# Mutating a minibinder against a Lokiarchaeota leucine-rich repeat protein

The target was a leucine-rich repeat domain-containing protein from Candidatus Lokiarchaeota archaeon.

Target sequence: MSDIKFVEYKGVKYKILSDPDHMDFLNLSGLDIEDITDVKNLEKVKNLKSLILKDNRITKIAGLGNLMDLEYLILNGNNIRKIEGLDKLKS

Starting binder: MFLLDYFDELERRAKESDDDAVFTLEKKIKKNQYLRVILRKLKDGKYSLTIELIGPDGKKKLRITITTPFPSEVVKQMIDVLKKNNFIDEDD

Here is the predicted structure of the unmutated complex.
Amino acid sequence: MSDIKFVEYKGVKYKILSDPDHMDFLNLSGLDIEDITDVKNLEKVKNLKSLILKDNRITKIAGLGNLMDLEYLILNGNNIRKIEGLDKLKS
Amino acid sequence: MFLLDYFDELERRAKESDDDAVFTLEKKIKKNQYLRVILRKLKDGKYSLTIELIGPDGKKKLRITITTPFPSEVVKQMIDVLKKNNFIDEDD
Repeated sequence: MSDIKFVEYKGVKYKILSDPDHMDFLNLSGLDIEDITDVKNLEKVKNLKSLILKDNRITKIAGLGNLMDLEYLILNGNNIRKIEGLDKLKS
Repeated sequence: MFLLDYFDELERRAKESDDDAVFTLEKKIKKNQYLRVILRKLKDGKYSLTIELIGPDGKKKLRITITTPFPSEVVKQMIDVLKKNNFIDEDD
């Protein structure tokens, strides 16, 4: 049992939810996140299909290299300028 | 690099268009695999950029939706990542 069921940002836990179609998603919208790597345990989440980071203050996509099953990444309402950390999709 | 040339022209047209104008680029990247880039002009000098990777079975493998003032740089970096990971097999 190595699956992480929550992540943590600024001391608050956010639960990974599952729908009836076995689609795991995590909603971190509206949290004034500036750096995705400040979200603890995100790199340890397995089988995440949707990651929602809407309406934050993110400027760089980083720290998502272990999310190999990701199908939806929602970054509306941010200021993305740079993409890093996706270069490990093959590992 | 032809993909980036196509997007530079798309971005130029978007800059000259009214708000909420939508532009779509679709390009074959591997056998039976496509990259779709959807650019929408927003108010405030920003753009909504949707990047979809469509796999051999016709299903979307990945959809990324981004708000950015720098769509050309984001697309360039995404294409570099896709090439680096052998997701793109350019025909020309």

All structures and binding outcomes here are computed predictions, not experimental measurements.

## Trial 1: I66V+F87L

Binder I66, on strand 4, packed against target L75 and I80, while binder loop residue F87 touched target L89. Taken together, the mutations appeared neutral for predicted binding, so the starting design remained the reference (the best design so far). V66 kept the same partners, whereas L87 made no lasting contact, probably because leucine has less reach.

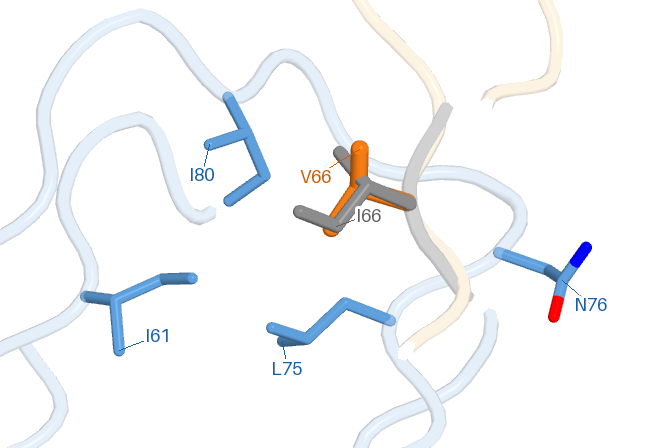
I66V near target I61, L75, N76 and I80, with the old side chain gray, the new one orange and the target blue. Each close-up shows one of several predicted models, with close polar atoms joined by dashes; the discussion ignores those that don't recur across predictions.

## Trial 2: T65I

Binder T65 paired strand 4 with the target through backbone hydrogen bonds to L73 and L75, and rested against target N76. The T65I change seemed to help predicted binding and entered the reference. I65 added a backbone bond to target N76 and packing against target I74. Isoleucine likely kept threonine's strand-friendly branching while giving I74 a more hydrophobic neighbor.

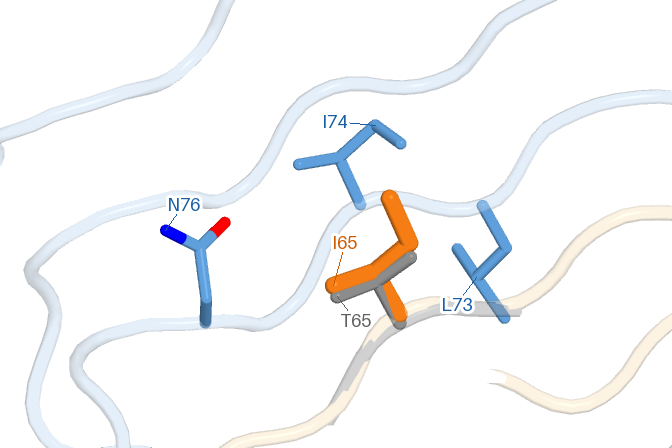
T65I beside target L73, I74 and N76.

## Trial 3: V22P+V81E+N85H

Binder V22, on strand 1, had no regular target contact. On helix 2, V81 touched target L86, while N85 bonded to that residue's backbone and lay against target D87. When these mutations were introduced, predicted binding was essentially unchanged, and they were dropped. E81 traded its packing for a hydrogen bond to the target G85 backbone, H85 kept only D87, and P22 made no contact. Gains and losses may have canceled.

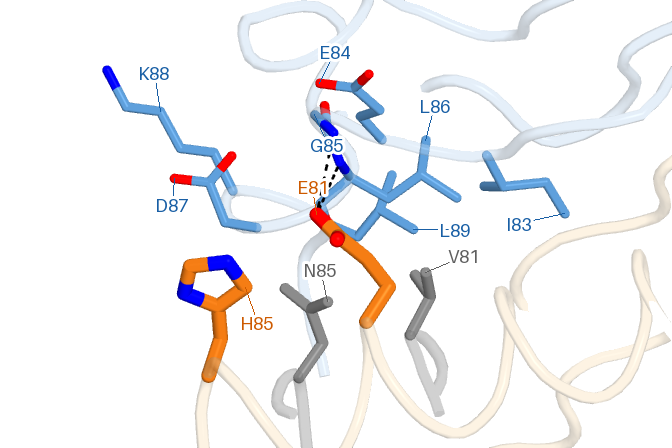
V81E+N85H with target I83 through L89.

## Trial 4: K46D+K61R+F70A

Binder K46, on strand 3, grazed target N78 and N79; K61, on strand 4, grazed target L70 and E71; and loop residue F70 leaned on target R81. With all three swapped, the binder was predicted to bind much like the reference, which stayed. D46 and A70 had no persistent contacts, and R61 additionally brushed target S91. The lost contacts were probably peripheral.

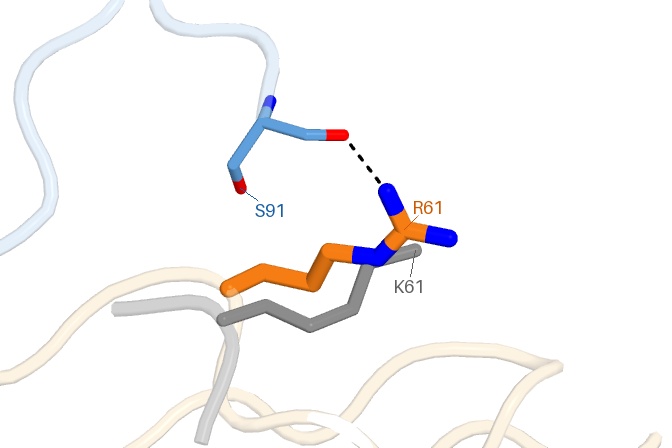
K61R near target S91.

## Trial 5: T67P

Binder T67, on strand 4, touched target N76 and hydrogen-bonded to the target G77 backbone. Taken on its own, T67P appeared to strongly disfavor predicted binding and was discarded. The complex could no longer be modelled with confidence. Proline lacks an amide hydrogen and restricts the backbone, so it plausibly disrupted the pairing strand.

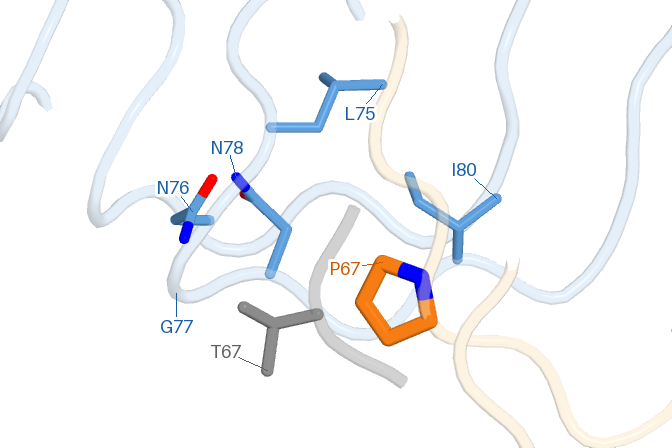
T67P with target L75, N76, G77, N78 and I80.

## Trial 6: I66L+M78F

Binder I66 sat against target L75 and I80, and M78, on helix 2, against target I83. The double change seemed to help in the predictions and became the reference. L66 and F78 kept those partners, while binder I65 lost its packing on target N76. The contacts did not explain the gain, though a better hydrophobic fit was possible.

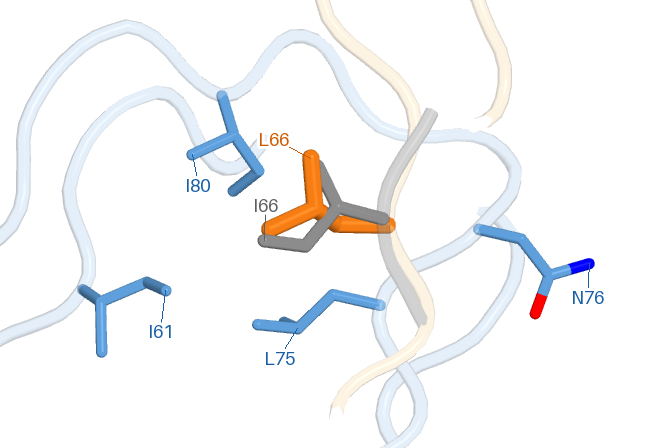
I66L among target I61, L75, N76 and I80.

## Trial 7: I64V+F78M

Binder I64, on strand 4, touched target L73, and F78 touched target I83. When both mutations went into the reference, computed binding stayed about level, so neither was kept. V64 and M78 retained those contacts, suggesting that both sites tolerated differently shaped hydrophobic side chains.

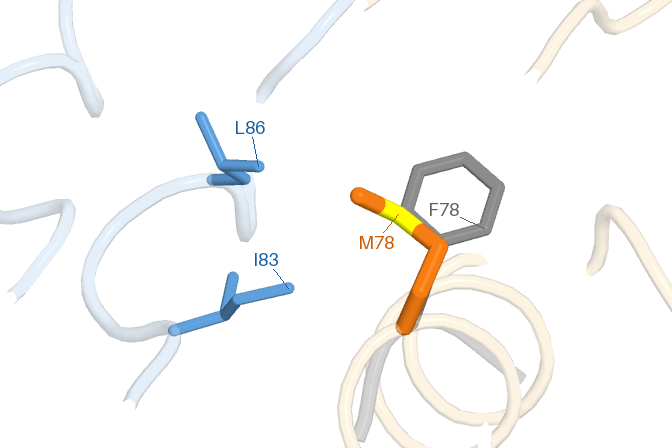
F78M near target I83 and L86.

## Trial 8: I64V

Here only binder I64, the partner of target L73, was changed. With valine swapped in, the binder was again expected to bind like the reference, which was retained. V64 still reached L73, so the extra methyl group seemed dispensable. Comparison with trial 7 suggested that F78M was also neutral, indirectly pointing to I66L for the gain in trial 6.

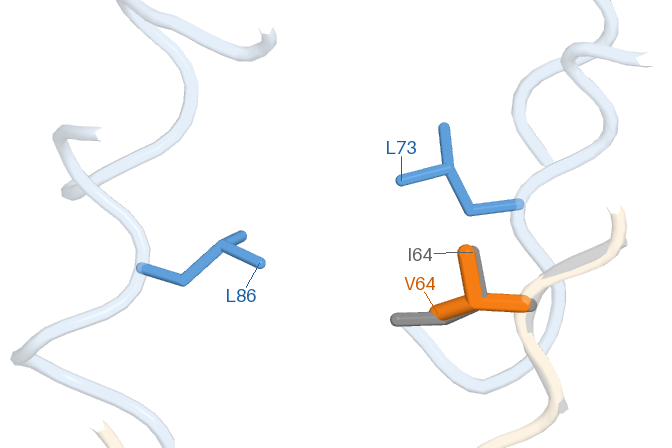
I64V near target L73 and L86.

## Trial 9: P69S+F70E+L82A

In the binder loop after strand 4, P69 touched target N79 and F70 touched target R81; L82, on helix 2, skimmed target L89. Together, the mutations appeared to favor predicted binding and were carried forward. S69 hydrogen-bonded to N79 through both backbone and side chain, which proline cannot do. E70 formed a salt bridge with R81, while A82 and binder F78 lost their target contacts. Polar residues plausibly suited this polar target loop, but no mutation was isolated.

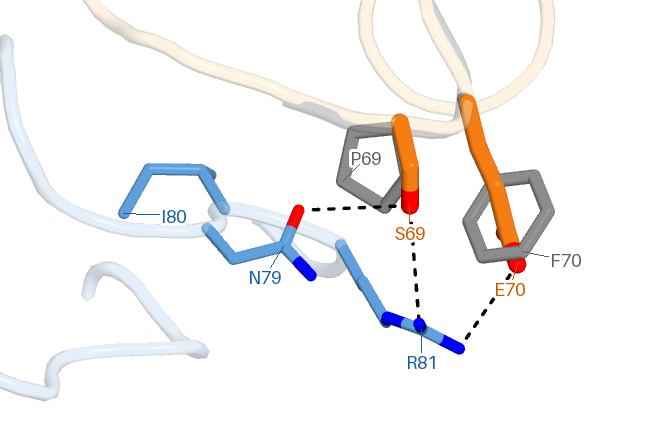
P69S+F70E facing target N79, I80 and R81.

## Trial 10: V81L+F87Y

Binder V81 packed against target L86, and F87 against target L89. This change seemed to help modelled binding and became the reference. L81 reached target G85 and L89, and Y87 stayed on L89. Binder F78 also picked up target I83 and L89, and binder L62 gained target K88. The helix may have settled more snugly on this largely hydrophobic patch, through either mutation or both.

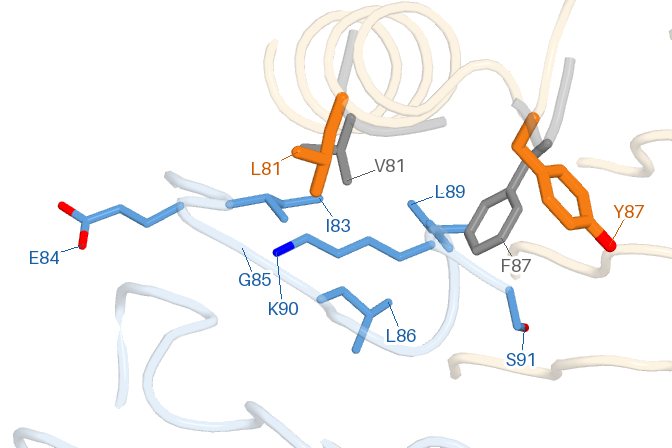
V81L+F87Y with target I83 through L86 and L89 through S91.

## Trial 11: K46Y+R63P

Binder K46 now had no consistent contact, while R63, on strand 4, made backbone bonds with target E71 and L73 and lay against target Y72. When the pair was introduced, predicted binding was greatly weakened, and the reference stood. Y46 reached target N79, but P63 lost the E71 bond, and binder L62 and F78 lost the packing gained in trial 10. Proline's missing amide hydrogen was the likely cause, although K46Y could have contributed.

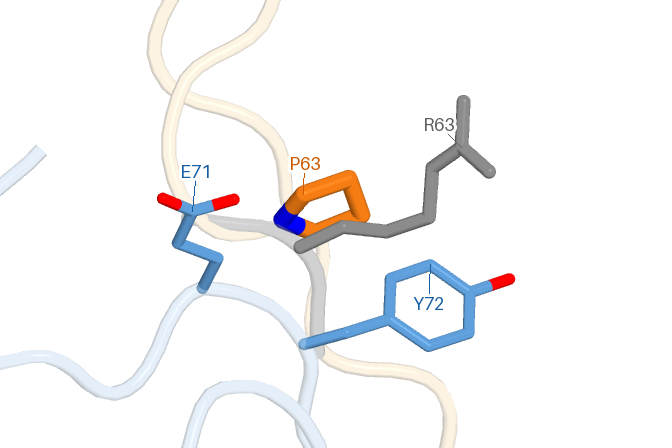
R63P beside target E71 and Y72.

## Trial 12: N85Y

Binder N85, on helix 2, by now rested against target K90. Swapping in tyrosine gave a stronger predicted binder and a new reference. Y85 touched both target L89 and K90, and binder Q77 regained packing on target I83. The broad ring probably covered the leucine and the lysine's aliphatic stem better than asparagine could.

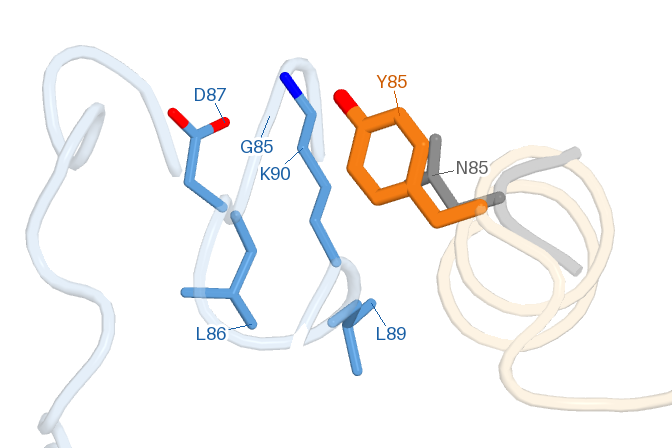
N85Y with target G85, L86, D87, L89 and K90.

## Trial 13: K31D+K60I+T67D

Binder loop residues K31 and K60 had no stable target contacts. T67 touched target N76 and bonded to the backbones of target G77 and I80. As a set, the mutations appeared neutral for predicted binding and were not kept. D67 preserved threonine's interactions, suggesting that another small polar residue could serve there. D31 and I60 made no contacts, and binder K61 lost a backbone bond to target K88.

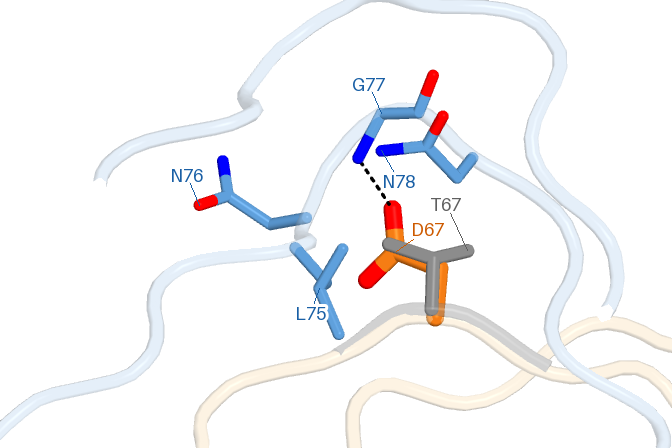
T67D with target L75 through N78.

## Trial 14: L62W

Binder L62, on strand 4, packed against target E71 and K88. The L62W change seemed to hurt predicted binding severely and was rejected. W62 touched target E71 and L89, while backbone bonds from binder K61 to target K88 and binder I65 to target N76 disappeared. The bulky indole probably pushed the strand out of position.

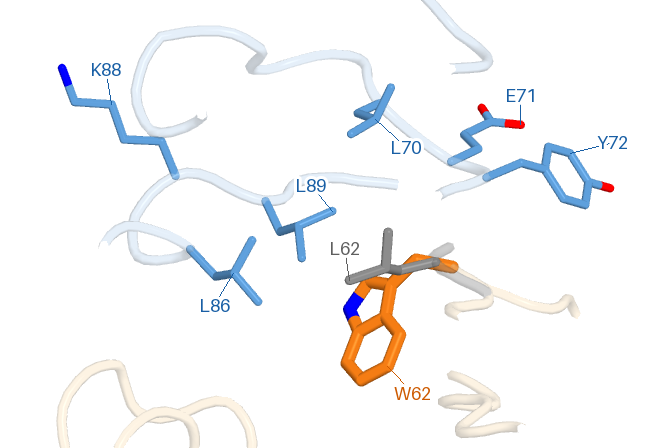
L62W among target L70, E71, Y72, L86, K88 and L89.

## Trial 15: D20G+K28P+T67D

Binder D20 and K28, on strand 1, made no sustained target contact, and T67 still engaged target N76, G77 and I80. When these mutations were introduced, predicted binding improved, and all three entered the reference. G20 and P28 made no contacts, and D67 matched threonine's. Binder L81 shifted from target L86 and L89 toward I83, and binder Y87 bonded to the target L89 backbone. Since T67D also belonged to a neutral set, an indirect effect from strand 1 was possible, but the cause remained unclear.

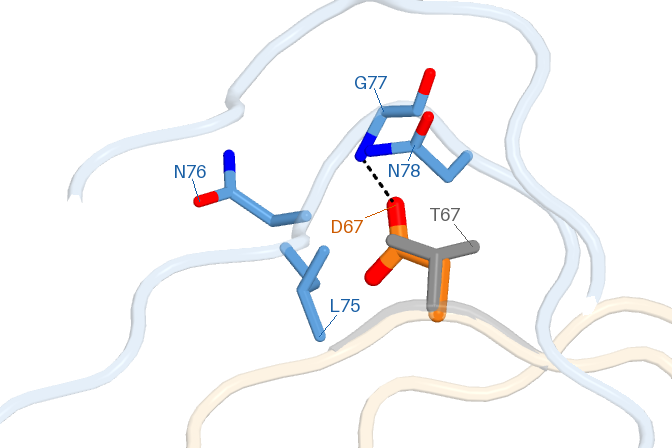
T67D beside target L75, N76, G77 and N78.

## Trial 16: E70S

Binder E70 lay against target R81, though no longer with a steady salt bridge. With serine swapped in, the binder was predicted to bind about as well as the reference, which was kept. S70 lost the R81 contact. As with F70A in trial 4, this suggested that position 70 contributed little.

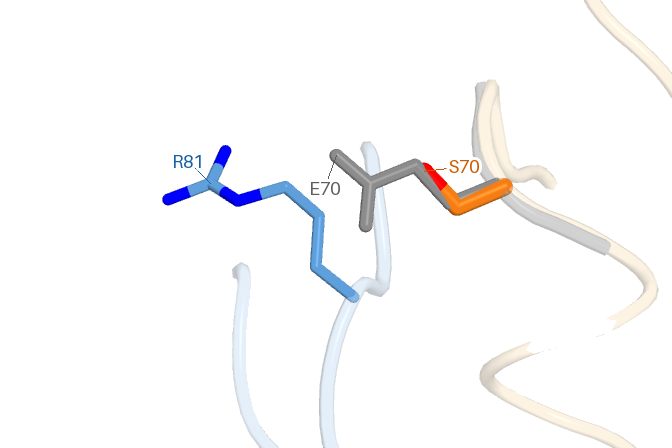
E70S near target R81.

## The final design

The best design came from trial 15, with a confidently modelled interface and far better predicted binding than the start. It carried D20G+K28P+T65I+I66L+T67D+P69S+F70E+M78F+V81L+L82A+N85Y+F87Y.

Final binder: MFLLDYFDELERRAKESDDGAVFTLEKPIKKNQYLRVILRKLKDGKYSLTIELIGPDGKKKLRIILDTSEPSEVVKQFIDLAKKYNYIDEDD

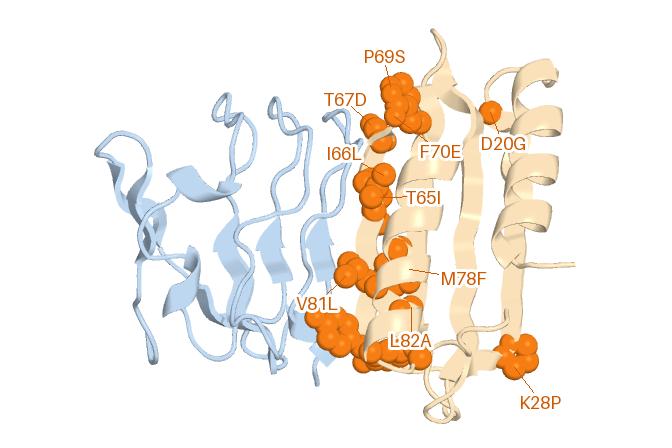
The final complex, with the target pale blue, the binder pale orange and mutated side chains as orange spheres.

## What this target wants from a binder

The predictions favored an intact binder strand at positions 61–68, pairing with the backbone of target E71–N76 and I80. Along it, they favored moderately sized aliphatic residues: leucine at 62, isoleucine or valine at 64, isoleucine at 65 against target I74, and probably leucine at 66. Position 67 accepted threonine or aspartate. Serine at 69 offered hydrogen bonds to target N79, though it was never tried alone, and position 70 was permissive.

Binder helix 2 and the following loop supplied the other contact surface, with V74 and Q77 covering target I80–I83. Here the predictions favored tyrosine at 85 against target L89 and K90 and, as a pair, leucine at 81 and tyrosine at 87.

The largest predicted losses came with proline at 67, proline at 63 (alongside K46Y) and tryptophan at 62, so avoid anything that interrupts or crowds the pairing strand.